# Mutations in a minibinder designed against a DsrE family protein

The target is a DsrE family protein from *Mesonia*.

Target sequence: MKNTIMICCSLFFFGMATSSLKAQTQLEKNKYAVLSKKIQQLPAILQTATALENEDSELFGEFQVIFCGKTLQNIPQNQEFIALLKTAKKQGVKIFACGISLTKFNLSKKDVPPGLPITENGILHAFQLQKQGFLTLSI

Starting binder sequence: SLRFMIRILRRKIAALRELRRIYRRVRRKNPGRPPNLSQRRLAEQIRRLAFQVTLDTIAIIIVIIANN

Predicted starting complex, target first:
């Protein structure tokens, strides 16, 4: 009887500490996104991603960029922008072009540089990222 | 079982040590600055896990005593 009571008490304390072991022990990483209407901002955005990665260290998770609007008219055959896309890829920064904006400004997939994925709706994409816990800015 | 309880405790202690190591490293990169939100979240996680380690240790001791 005494041993049963002591075991029940110990299980009560162990039960009070009950959470998923994964939730207690997993490192939660920071995630960032930038919605931009000016591709000329990409160098500054990449510098920001570098600064956040250095500050966060192991807490740094992910950085995404979404380009929407008229600025997409400036990406066809833009060698400076294409070079920045390669830099972003090496840095692990994910960059997307807004499909709605491409259509609105009469651009097709062939006008988009290789290695620039298209997201159907850039605004929806940004909201979905916010719901996933991304720290999101529109600039 | 006691073996299961000890296994869980050992995993929590190992995780606690790793989280503390990461916290010390990120704090050294920003000396003199107050902790930012992500650092405060990590600090809180460390405190909660340390408390759970304490509770798990007490529970294990009680089970050992009860089996004697």
């Amino acid at each position: 009887m005494k041993n049963t009571i002591m075991i029940c008490c110990s299980l009560f304390f162990f039960g009070m500490a009950t959470s998923s072991l994964k939730a207690q022990t997993q490192l939660e990483k920071n995630k960032y996104a930038v919605l931009s209407k000016k591709i000329q901002q990409l160098p500054a955005i990449l510098q920001t991603a570098t600064a956040l990665e250095n500050e966060d260290s192991e807490l740094f998770g992910e950085f995404q960029v979404i380009f929407c609007g008229k600025t997409l008219q400036n990406i066809p055959q833009n060698q400076e922008f294409i070079a920045l896309l390669k830099t972003a890829k090496k840095q692990g920064v994910k960059i997307f072009a807004c499909g709605i904006s491409l259509t609105k400004f009469n651009l097709s997939k062939k006008d988009v540089p290789p290695g620039l994925p298209i997201t159907e709706n850039g605004i929806l994409h940004a909201f979905q990222l916010q719901k996933q816990g991304f720290l999101t800015l529109s600039i | 079982s006691l073996r299961f309880m000890i296994r869980i405790l050992r995993r929590k202690i190992a995780a606690l040590r790793e989280l503390r190591r990461i916290y010390r490293r990120v704090r050294r990169k920003n000396p003199g600055r107050p902790p930012n939100l992500s650092q405060r979240r990590l600090a809180e996680q460390i405190r909660r896990l340390a408390f759970q380690v304490t509770l798990d240790t007490i529970a294990i001791i009680i089970v050992i005593i009860a089996n004697n």

All structures and effects of mutations described here are computed predictions, not measurements.

## L19Y

The first design replaces L19, which lies in the binder's first helix and rests against target L27, with tyrosine. By the model, it is less likely to bind, and the starting sequence remains the working design. The complex is too uncertain for new contacts to be assigned, but a large aromatic ring may fit poorly in a space that suits leucine.

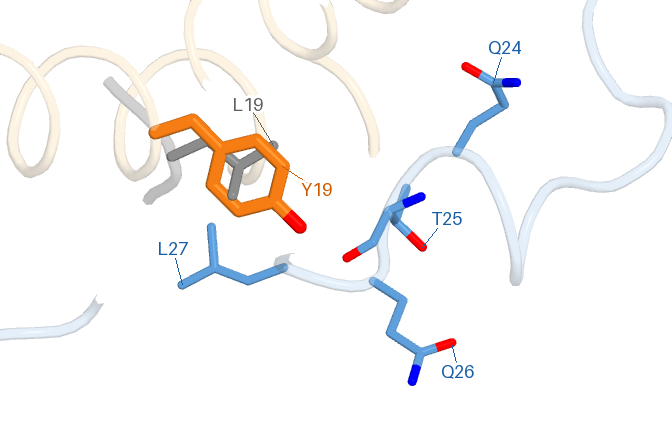
The L19Y site, with the old side chain in gray, the new one in orange and target Q24, T25, Q26 and L27 in blue. Each close-up shows one of several predicted models, with close polar atoms joined by dashes; a bond that most other predictions lack is treated as absent in the text.

## I22M

One turn along the same helix, I22 lies against target E58 and is changed to methionine. Binding becomes less likely in the model, so isoleucine stays. The mutant cannot be placed reliably on the target; possibly a long, flexible side chain fills this site less well than a compact, branched one.

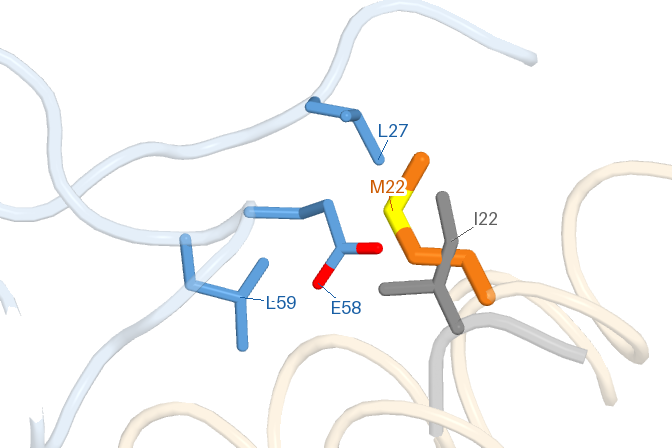
Binder mutation I22M beside target L27, E58 and L59.

## S38P

Near the start of the binder's second helix, S38 forms a hydrogen bond with target N30. With proline in its place, the binder is far more likely to bind, by the model, and this becomes the working design.

The proline sits against E28 and N30 of the target. Binder K12 moves from target L21 to A17, binder L19 and K29 gain target T25 and E55 respectively, and binder A15 loses target T25. Proline restricts the backbone and is often well tolerated in the first turn of a helix, so it may steady this end while offering its ring to the target.

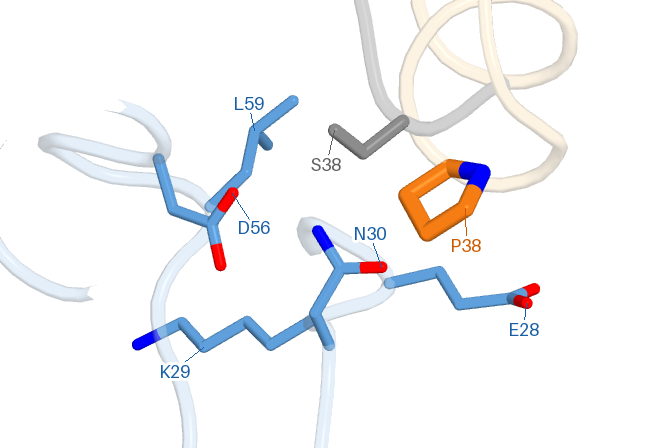
S38P with target E28, K29, N30, D56 and L59.

## R11E

R11, in the binder's first helix, only grazes target L21. Reversing its charge with glutamate leaves the modelled likelihood of binding about the same, and the mutation is not kept. Glutamate makes equally slight contact with that leucine, which suggests that charge matters little here.

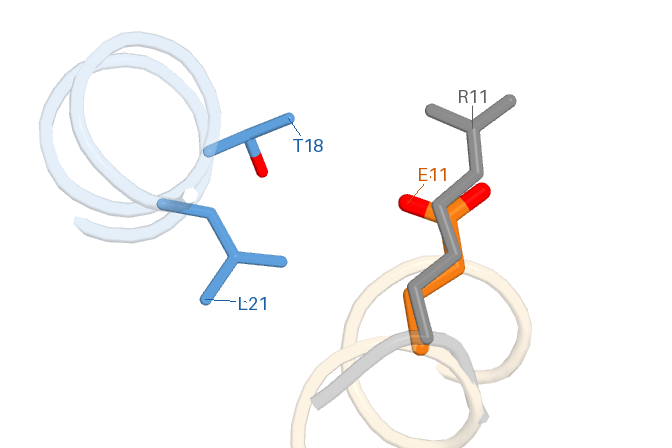
R11E near target T18 and L21.

## R48T

Threonine replaces R48, a residue of the binder's second helix that has no consistent contact with the target. The model finds this design more likely to bind, and R48T joins S38P in the working design.

Threonine has no regular partner on the target either. Binder A15 gains target L21, while contacts are lost between binder I8 and target F14, binder K12 and target A17, and binder R41 and target E28. These changes do not explain the improvement, which may be indirect.

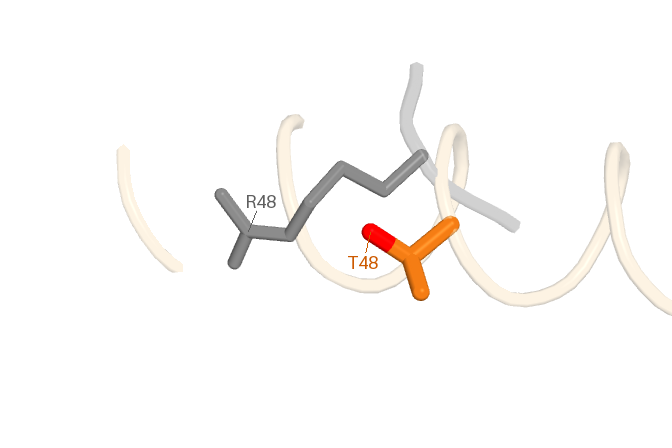
R48T, with no target residue close enough to be drawn.

## R11E with S38P and R48T

Binder R11, which now rests against target L21, is again changed to glutamate. The design is about as likely to bind as before, by the model, and arginine is retained. Glutamate only brushes the leucine, so the closer contact made by arginine appears to contribute little.

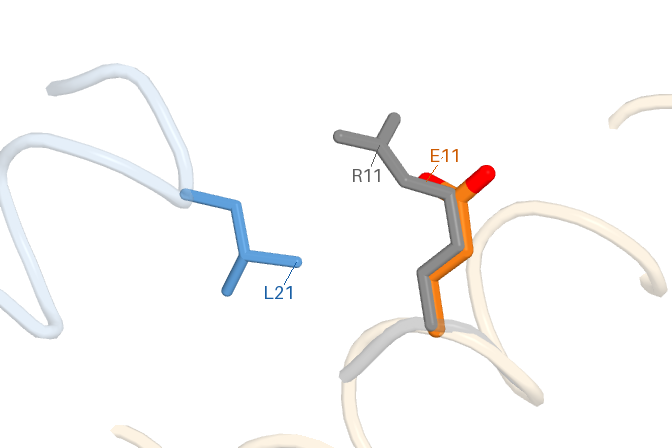
R11E beside target L21.

## Q39F

Q39, early in the binder's second helix and just within reach of target L59, becomes phenylalanine. The predicted chance of binding hardly moves, and the working design is unchanged.

The ring settles against target L59 and the binder shifts. Binder I8 meets target F14, binder R25 meets target S57 and binder N36 hydrogen bonds to target N30, while binder L19 leaves target T25. Added contacts evidently need not make a better design.

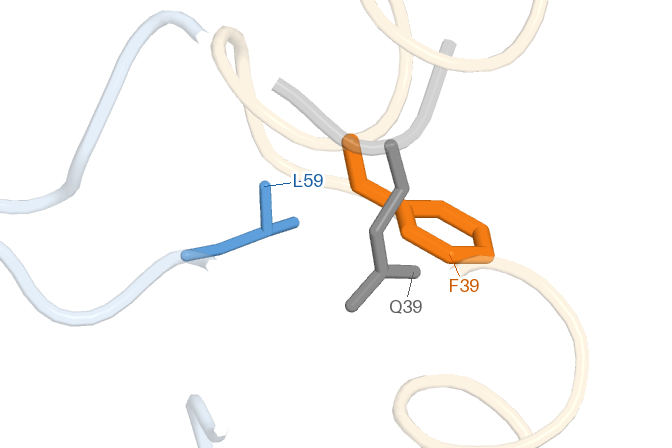
Q39F next to target L59.

## P38S

Binder P38, now in contact with target E28, K29 and N30, is returned to serine. By the model, this makes binding far less likely, and the working design keeps its proline.

Serine recovers the hydrogen bond to target N30. The binder moves, its I8 reaching target F14 and T18 and its I62 reaching target M6, while its K29 loses target E55. The exchange favors proline in both directions, which supports the inference that the ring's packing or rigidity is worth more than the hydrogen bond.

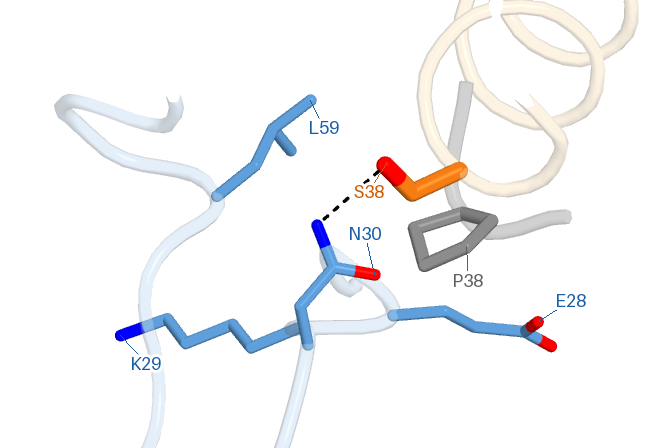
P38S with target E28, K29, N30 and L59.

## L19N

In the working design, L19 lies against target T25. Asparagine, similar in size but polar, gives a design that the model considers less likely to bind, and it is set aside.

The amide only skims target Q24, T25 and L27. In the shifted complex, binder I8 and I22 reach target F14 and L59 respectively, and binder Q45 hydrogen bonds to the backbone of target A23. Binder A15 loses target L21, and binder Q52 loses its hydrogen bond to target Q24. Taken with L19Y, this suggests that the site needs a nonpolar side chain of moderate size.

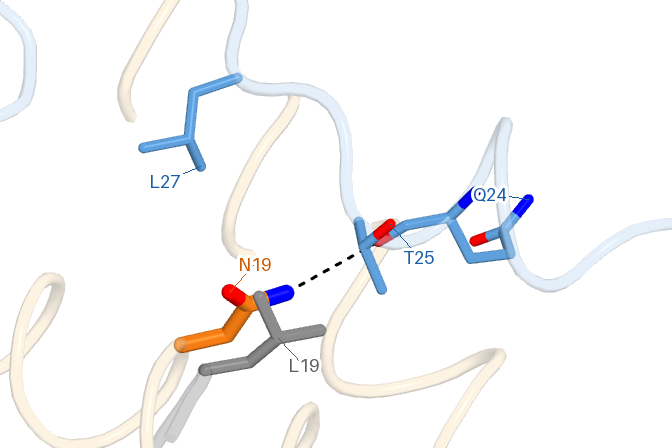
L19N alongside target Q24, T25 and L27.

## L37R

L37, at the start of the binder's second helix, makes marginal contact with target E28 and is mutated to arginine. Binding is more likely, according to the model, and L37R is carried forward with S38P and R48T. The arginine lies along target E28 and forms a salt bridge with it. A long, positively charged side chain probably complements this acidic loop residue as leucine cannot.

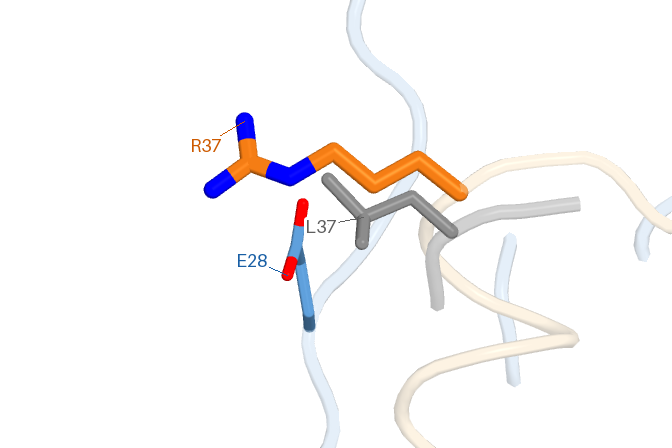
L37R beside target E28.

## A15L

A15, in the binder's first helix, lightly touches target L21 and T25. Enlarging it to leucine lowers the modelled likelihood of binding, so alanine remains.

Leucine presses against target Q24 and T25. Binder L49 gains target Q24 and binder Q52 hydrogen bonds to target S20, but the salt bridge from binder R21 to target E58 is lost. The extra bulk may disturb the way the first helix sits on the target.

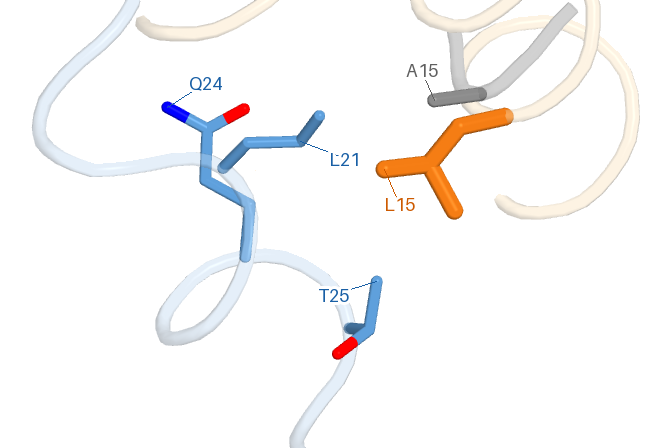
A15L with target L21, Q24 and T25.

## I22V

Valine shortens binder I22, which contacts target E58, by one carbon. In the model, the design is neither clearly more nor less likely to bind, and isoleucine is kept. Valine preserves the contact. Both residues branch at the β-carbon whereas methionine does not, so shape may matter more here than exact size.

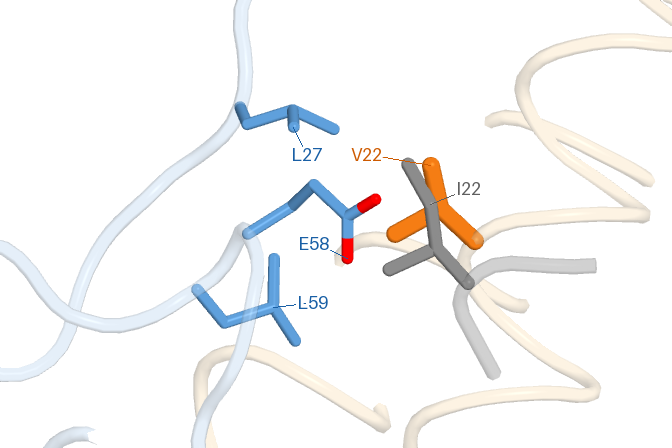
I22V near target L27, E58 and L59.

## A66Q

Near the binder's C-terminus, A66 rests on target I7 and is replaced by glutamine. The model sees little difference in the chance of binding, and the mutation is not adopted. Glutamine finds no lasting contact with the target, implying that the one made by alanine is dispensable.

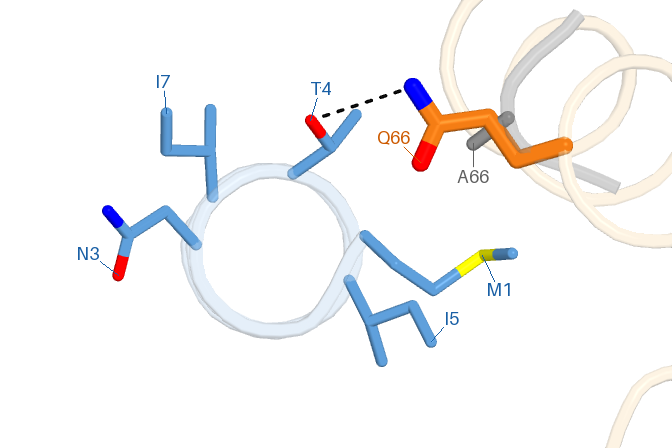
A66Q with target M1, N3, T4, I5 and I7.

## I8W

Tryptophan replaces I8, which contacts target F14 and T18 from the binder's first helix. Predicted binding is about as likely as before, so the working design stands.

The indole retains target F14 but not T18. Binder N36 gains a hydrogen bond to target N30, and binder R21 loses its salt bridge with target E58. There seems to be room for a larger hydrophobic residue, but no net benefit from it.

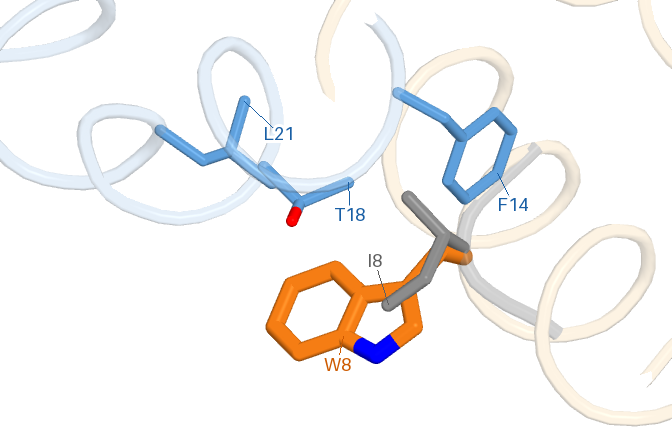
I8W beside target F14, T18 and L21.

## L55F

L55, in the second helix of the working design, has no persistent target contact. Changing it to phenylalanine has no clear effect on how likely the model finds binding, and leucine stays. The ring reaches target F13, while the salt bridge between binder R21 and target E58 disappears. The two changes may offset each other, or both may be minor.

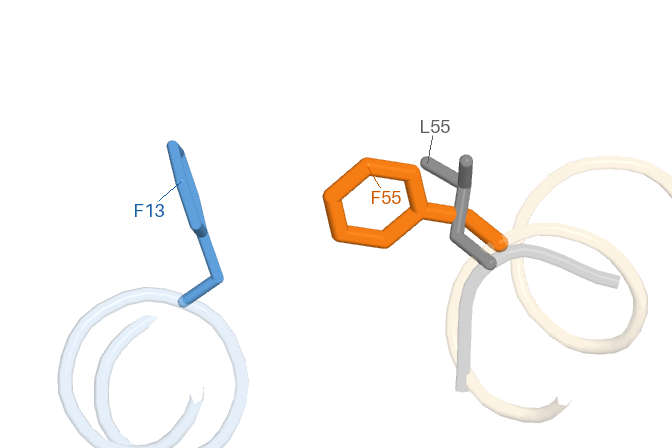
L55F next to target F13.

## I62F

I62, late in the binder's second helix, makes glancing contact with target M6 and S10 and is changed to phenylalanine. By the model, the likelihood of binding is essentially unchanged, and the mutation is left out. The ring lies more fully against target M6, but packing at this end of the interface appears to count for little.

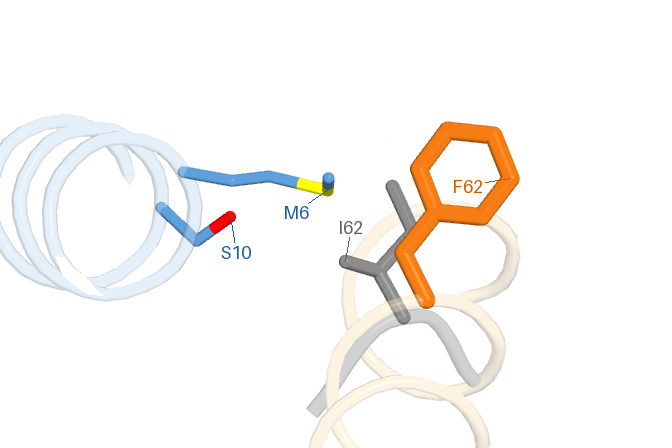
I62F with target M6 and S10.

## L37R, S38P and R48T together

The best design in the series carries L37R, S38P and R48T. By the model, it is far more likely to bind than the starting design, and its interface is predicted with confidence.

Final binder sequence: SLRFMIRILRRKIAALRELRRIYRRVRRKNPGRPPNRPQRRLAEQIRTLAFQVTLDTIAIIIVIIANN

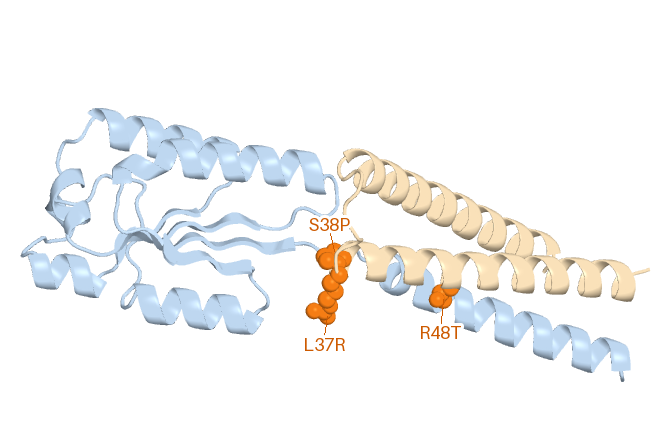
The final complex, with the target in pale blue, the binder in pale orange and the side chains changed by L37R, S38P and R48T as orange spheres.

## What the predictions favor

The clearest preferences lie where the binder's second helix begins, opposite target E28 to N30. The predictions favor proline over serine at binder position 38, and arginine at 37 to pair with target E28. They also favor threonine over arginine at binder position 48, for reasons the contacts leave open.

Along the binder's first helix, the predicted preference is for a small residue at 15, leucine at 19 and a β-branched residue at 22. The substitutions to avoid are the bulkier leucine at 15, tyrosine or asparagine at 19, and methionine at 22.

Other contacts in the modelled interface are untested by mutation. Binder R21, R25 and R33 supply positive charge to target E58 and E55, and binder V26 and L42 provide nonpolar surface for target L59. Binder Q45 hydrogen bonds to the backbone of target Q24 and Q26, binder Q52 hydrogen bonds to target Q24, and binder M5 covers target L11 and F14. By contrast, aromatic rings at binder positions 8, 39, 55 and 62, glutamate at 11 and glutamine at 66 are tolerated but bring no predicted advantage.